Interviewer: The target is a DUF1840 domain-containing protein from Sutterella.

Target sequence: MSLVLFSCRATGPFIMFEETARRVFKVLGRPWTETGAFSCDELPEILRILDEEARKDKERLAQIEAERERKLRESTYDEELRMREEEKEEKRNSVEKINFFQRVVPLQSMIKRAIKHGDAIMWGRP

Starting minibinder sequence: MEEVVKEFFKLKPSPVMKYYFLMEVILSQGLPPKEMKIDLNSSDEEVKEKIKKAMEIAKKIKNN

Backbone model:
Amino acid sequence: MSLVLFSCRATGPFIMFEETARRVFKVLGRPWTETGAFSCDELPEILRILDEEARKDKERLAQIEAERERKLRESTYDEELRMREEEKEEKRNSVEKINFFQRVVPLQSMIKRAIKHGDAIMWGRP
Amino acid sequence: MEEVVKEFFKLKPSPVMKYYFLMEVILSQGLPPKEMKIDLNSSDEEVKEKIKKAMEIAKKIKNN
């Protein structure tokens, strides 16, 4: 497990796990590199992508929760027991995705500040 | 995890860096942030203890 430092002139740095950073790059459709920079010109599109993907995940989770409630109302007792076990697995997967985008929040905040100040964002090893 | 925490604190992190690092640990374990009260006034020792507690809670959930 390795640490990645994100830094910018406009605001203080923060630390992210490398696995989290790699997931961010996958969401952005960019190859992972151990060091680099997002130019100020790139930042509005990067922010748009991150915000849109986080919104999509929230909508999908709301749909999953609504379908679960409908099934519980229409199920028998035995079907409820099986659904509770399936629900535990689905909840774990859903929590993992929600938690990922919550971990991206500091990067989104840094991007907003960097756009405002016209600065680039850099990443690398601490 | 212990090695990563050691590496992090060698950086002499600011309060904001500690806040986000603790959140990164908690969320990476699948825990909701409300399980661990976090503020900017936490000492290095308090943050380390919260990380230890979060790892213990996560182990219990995994074993269930």

All structures and binding effects discussed here are computed, not measured.

The first step changes the binder from E to W at position 24. What happens?

Designer: E24, in helix 2, lies against target M16, F17 and R103, and hydrogen-bonds to target T20 and the F17 backbone. Predicted binding is far weaker with tryptophan, so the starting design remains the running best. No reliable binding mode emerges, probably because the bulky ring cannot accept hydrogen bonds as glutamate does.

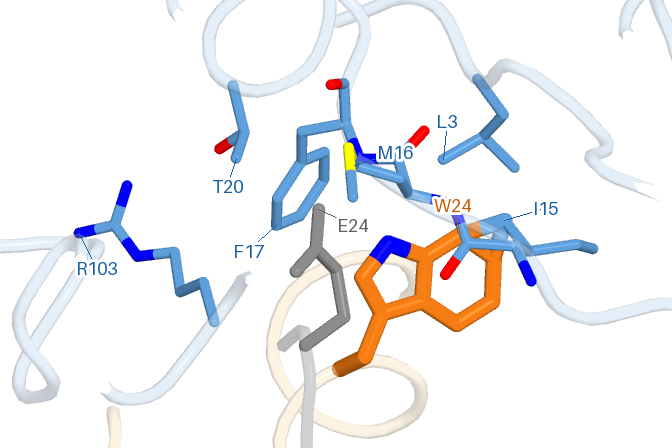
E to W at position 24 near target M16, F17 and T20, with the old side chain gray, the new one orange and target residues blue. Each close-up shows one of several predicted models, with close polar atoms joined by dashes; the text follows the consensus of the predictions, so the two can differ.

Interviewer: What about L to Q at position 27?

Designer: L27, also in helix 2, touches target N99, Q102 and R103, and its backbone hydrogen-bonds to N99. The variant underperforms in silico and is dropped. Glutamine keeps those contacts and adds hydrogen bonds to target Q102 and the R103 backbone, but these may not repay the cost of taking its amide out of water.

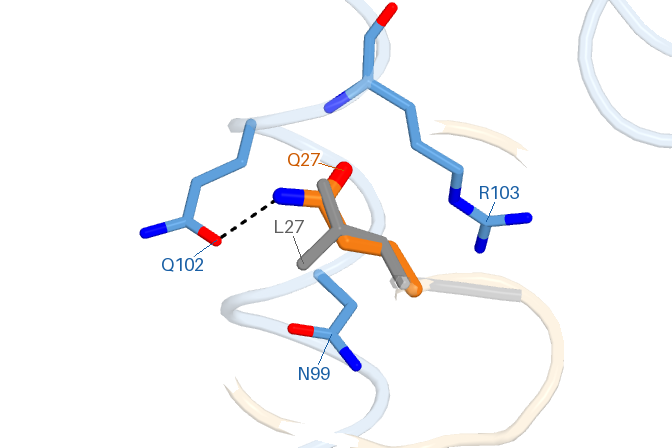
L to Q at position 27 beside target N99, Q102 and R103.

Interviewer: And F to I at position 21 with S to P at position 28?

Designer: Both helix 2 residues contact target F17, and F21 also meets target I15. The pair is predicted to destabilize the complex greatly and is discarded. The binder's placement becomes uncertain. Proline may disrupt the helix and isoleucine may leave a gap, but their effects cannot be separated.

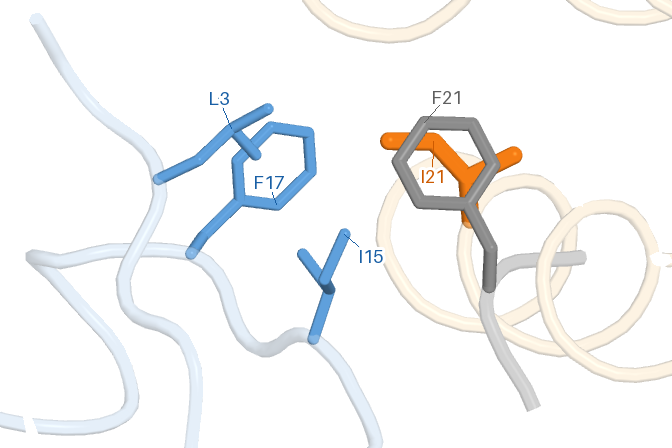
F to I at position 21 near target L3, I15 and F17.

Interviewer: How does Y to F at position 20 fare?

Designer: Y20, in helix 2, rests on target P106. Predicted binding is about the same, and tyrosine stays. Phenylalanine keeps the contact, suggesting that the hydroxyl adds little.

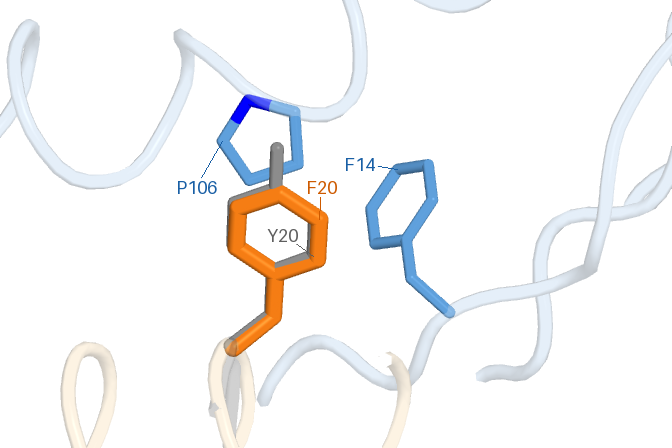
Y to F at position 20 near target F14 and P106.

Interviewer: What does V to M at position 4 do?

Designer: V4, in helix 1, touches target M1 and L3. The variant is roughly level with the running best and is not adopted. Methionine also reaches target F17, but binder M1 loses target M1 and binder E7 loses target L3, so the changes may cancel.

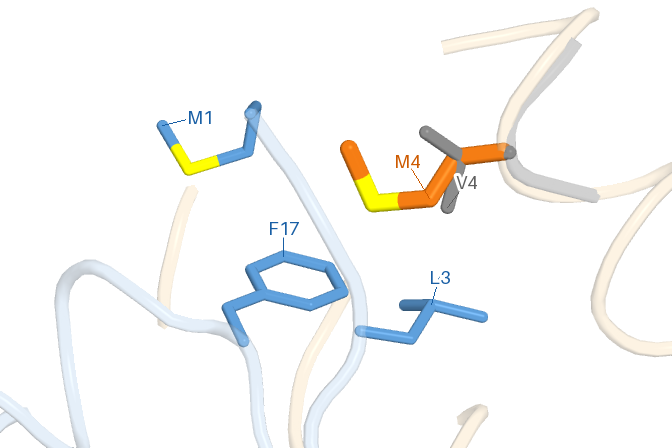
V to M at position 4 beside target M1, L3 and F17.

Interviewer: And M to I at position 17?

Designer: Binder M17, in helix 2, sits against target P13. Isoleucine is far inferior by the score, so methionine stays. No dependable complex is predicted. A side chain that branches near the backbone may fit poorly where flexible methionine does well.

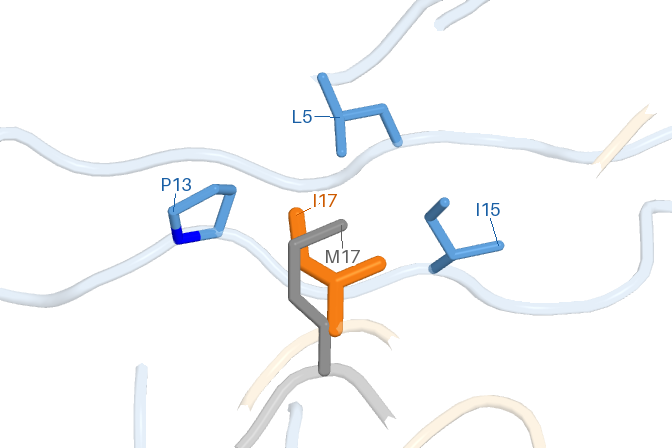
M to I at position 17 near target L5, P13 and I15.

Interviewer: The next step pairs E to V at position 7 with M to F at position 17.

Designer: E7, in helix 1, contacts target L3, while M17 contacts target P13. Predicted binding is much weaker, and neither edit is kept. The binder finds no convincing position. A rigid ring may suit position 17 poorly, though the valine could also contribute.

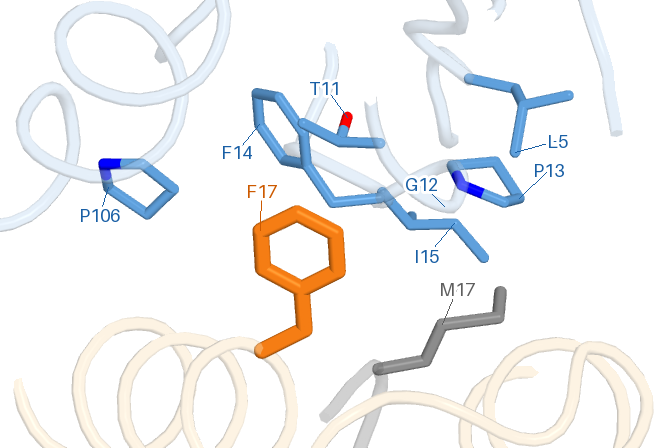
M to F at position 17 near target P13, F14 and I15.

Interviewer: What about V to A at position 4?

Designer: V4 still touches target M1 and L3. Alanine outperforms it in silico and enters the running best. It only grazes target M1, L3 and F17, while binder E7 loses target L3 and binder L27 loses its backbone bond to target N99. The contacts do not explain the gain, although alanine's preference for helices might help.

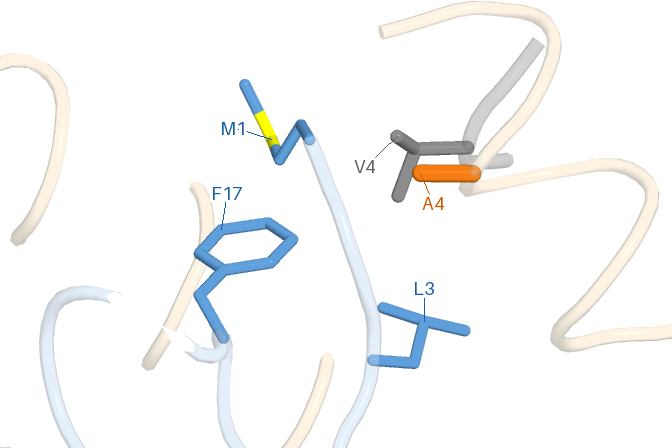
V to A at position 4 near target M1, L3 and F17.

Interviewer: And K to E at position 59 with K to R at position 62?

Designer: Both lysines are in helix 3, without lasting target contact. The pair is predicted to stabilize the complex and joins A4 in the running best. E59 has no steady contact either, and R62 just brushes target R92. Elsewhere, binder L27 regains its bond to target N99, binder P33 meets target Q102, and binder E24 loses target R103. The benefit may be indirect, and neither edit can be credited alone.

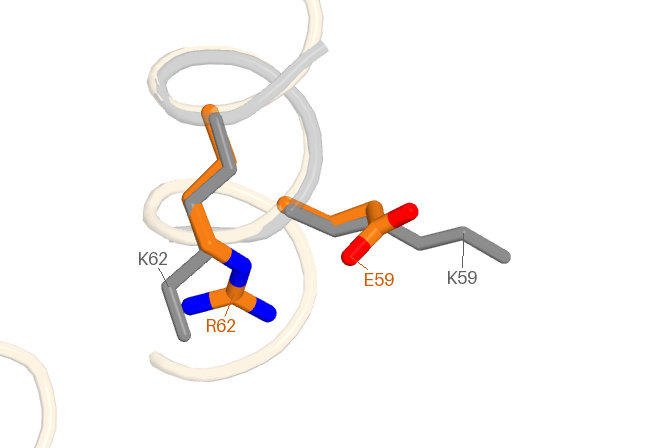
K to E at position 59 and K to R at position 62, with the old binder overlaid on the new pose.

Interviewer: What comes of F to W at position 8 with G to R at position 30?

Designer: F8, in helix 1, leans on target I15, while G30 is in a loop with no regular target contact. The variant underperforms heavily in silico and is set aside. Its binding mode is unresolved. Tryptophan might crowd target I15, or the loop might need glycine's flexibility.

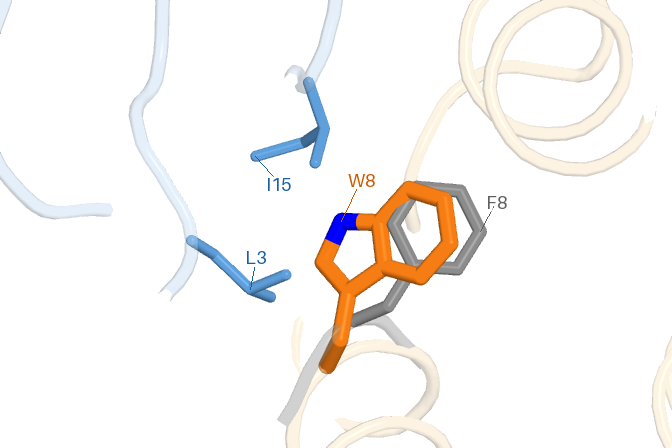
F to W at position 8, overlaid on the earlier pose near target L3 and I15.

Interviewer: How about M to H at position 1 with L to Q at position 27?

Designer: Binder M1, at the chain's tip, touches target M1 and F17, and L27 lies along target N99, Q102 and R103. Predicted binding is far weaker, so both edits are rejected. There is no trustworthy placement. Glutamine was already unfavorable alone, and histidine may add a loss of hydrophobic packing, though the surrounding design has also changed.

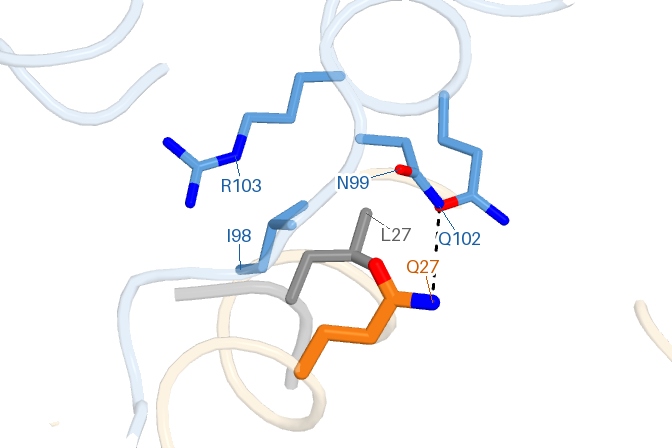
L to Q at position 27 near target I98, N99, Q102 and R103.

Interviewer: And L to M at position 27 with P to A at position 33?

Designer: Besides its packing, L27 makes backbone hydrogen bonds to target N99 and R103. Loop residue P33 touches target Q102. The pair is inferior by the score and is dropped. Methionine keeps leucine's neighbors but loses the hydrogen bonds, and alanine loses proline's contact. Either loss could matter.

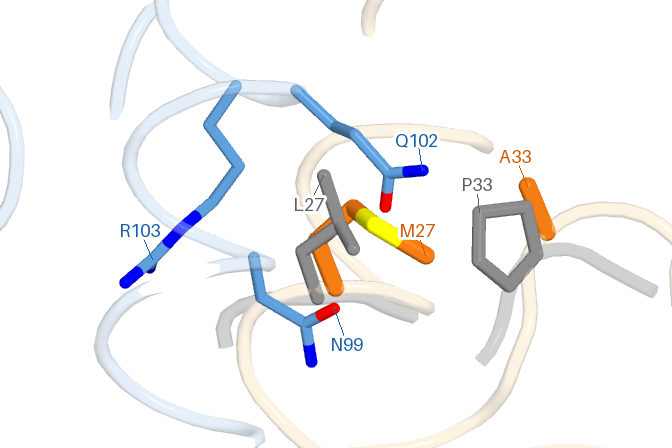
L to M at position 27 and P to A at position 33 near target N99, Q102 and R103.

Interviewer: What about F to Q at position 8 with R to D at position 62?

Designer: F8 contacts target I15, and R62 only skims target R92. These edits are predicted to destabilize the complex severely, leaving the running best unchanged. No clear arrangement emerges. Glutamine may sacrifice hydrophobic packing, but aspartate's share is unknown.

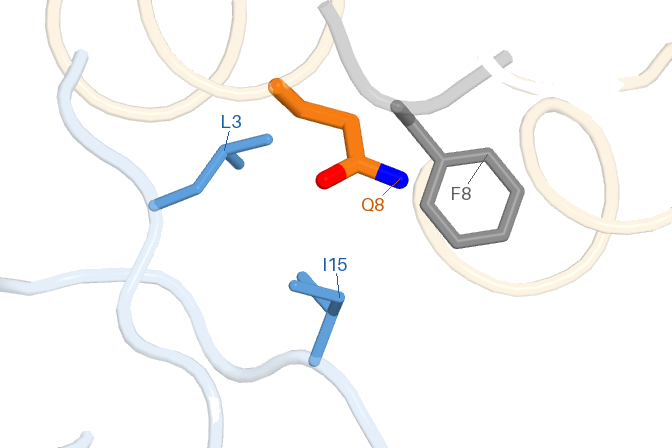
F to Q at position 8, overlaid on the earlier pose near target L3 and I15.

Interviewer: This step combines D to K at position 39 and L to K at position 40.

Designer: Neither loop residue has a steady partner on the target. Predicted binding is essentially unchanged, and the edits are not carried forward. The lysines find no partner either. Binder P33 loses target Q102, which suggests that contact is dispensable.

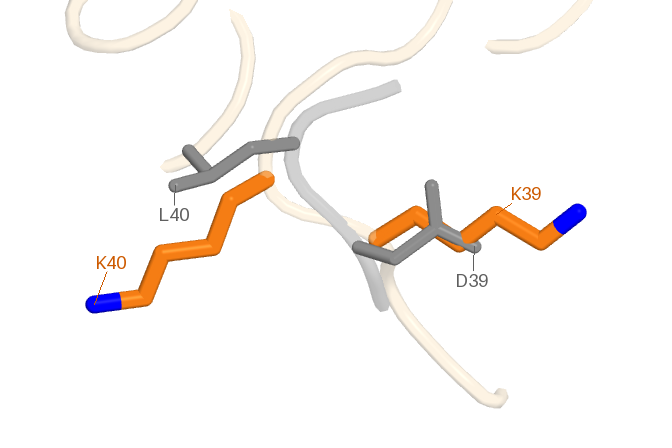
D to K at position 39 and L to K at position 40 in the binder.

Interviewer: And Y to A at position 20 with E to K at position 24?

Designer: Y20 now touches target F14 and P106, while E24 hydrogen-bonds to target T20 and the F17 backbone. The variant is far inferior by the score and is discarded. It cannot be placed reliably. Alanine removes the ring, and lysine reverses the charge and cannot accept hydrogen bonds, so either could be responsible.

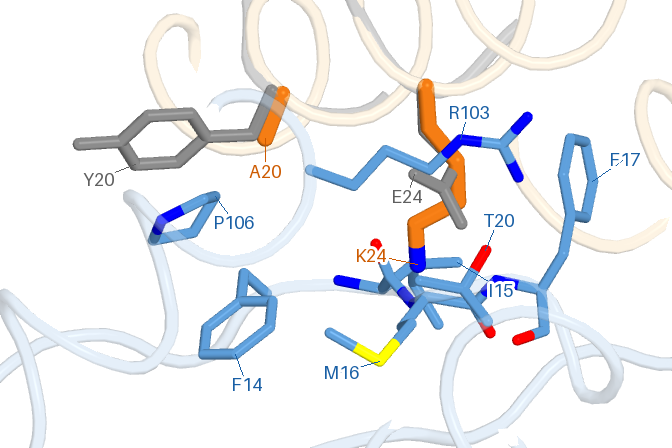
Y to A at position 20 and E to K at position 24, overlaid on the earlier pose near target F14, F17, T20 and P106.

Interviewer: What does M to Y at position 17 do?

Designer: M17 still rests against target P13. Tyrosine underperforms by a wide margin in silico and is not kept. It touches target P13 and F14, but binder F21 loses target I15. As with the other replacements here, shape is a plausible cause: the ring may disturb neighboring packing.

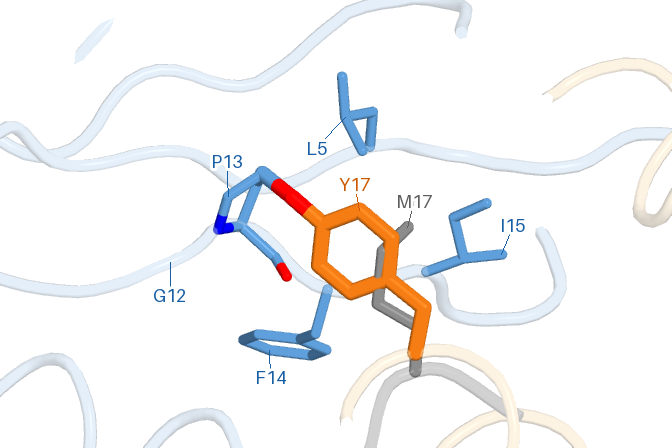
M to Y at position 17 near target P13, F14 and I15.

Interviewer: And E to Q at position 24?

Designer: E24 lies against target M16 and F17, bonding to target T20 and the F17 backbone. Predicted binding is much weaker, so glutamate stays. The binder shifts, and glutamine keeps the packing and bonds to the backbone of target I15 and F17, but loses T20. Together with tryptophan and lysine, this suggests that the site prefers a carboxylate, and similar size is not enough.

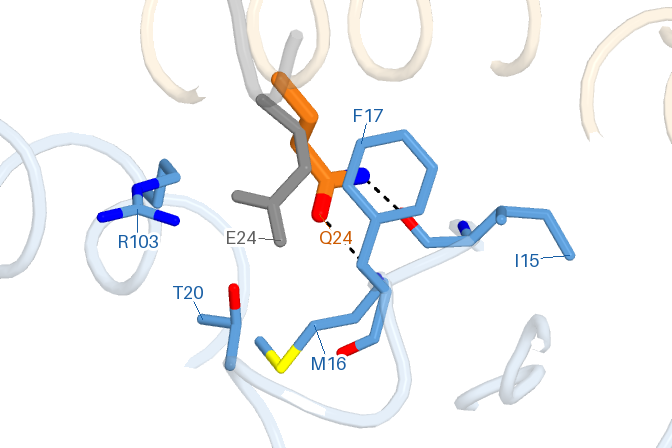
E to Q at position 24 near target I15, M16, F17 and T20.

Interviewer: Which design is best overall?

Designer: The one carrying V to A at position 4, K to E at position 59 and K to R at position 62. Its predicted binding is far stronger than the starting design's, and its interface is modelled with confidence.

Final sequence: MEEAVKEFFKLKPSPVMKYYFLMEVILSQGLPPKEMKIDLNSSDEEVKEKIKKAMEIAEKIRNN

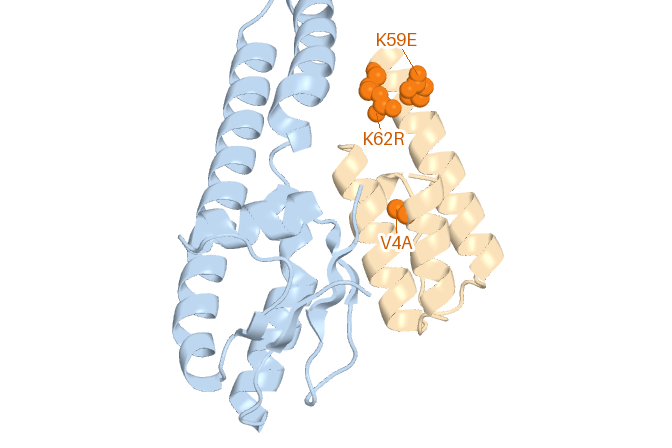
The final complex, with the target pale blue, the binder pale orange and side chains that differ from the start as orange spheres.

Interviewer: What does this target want from a binder?

Designer: The predictions favor an interface carried by helix 2. The clearest preferences are glutamate at position 24, facing target T20 and the F17 backbone, and slender methionine at 17, against target P13. Leucine is favored at 27, along target N99, Q102 and R103, while tyrosine or phenylalanine serves at 20, over target P106.

Around these, hydrophobic binder residues M1, F8, L11, F21 and V25 cover the target strand bearing I15 and F17, though their individual importance is not isolated. The predictions also favor small alanine at position 4, and E59 with R62 as a pair.

They argue against replacing the carboxylate at 24, putting branched or aromatic side chains at 17, or using glutamine at 27. Combined edits suggest, less certainly, avoiding changes to the rings at 8 and 21 and proline at 28. Extra contacts alone are a poor guide to stronger predicted binding.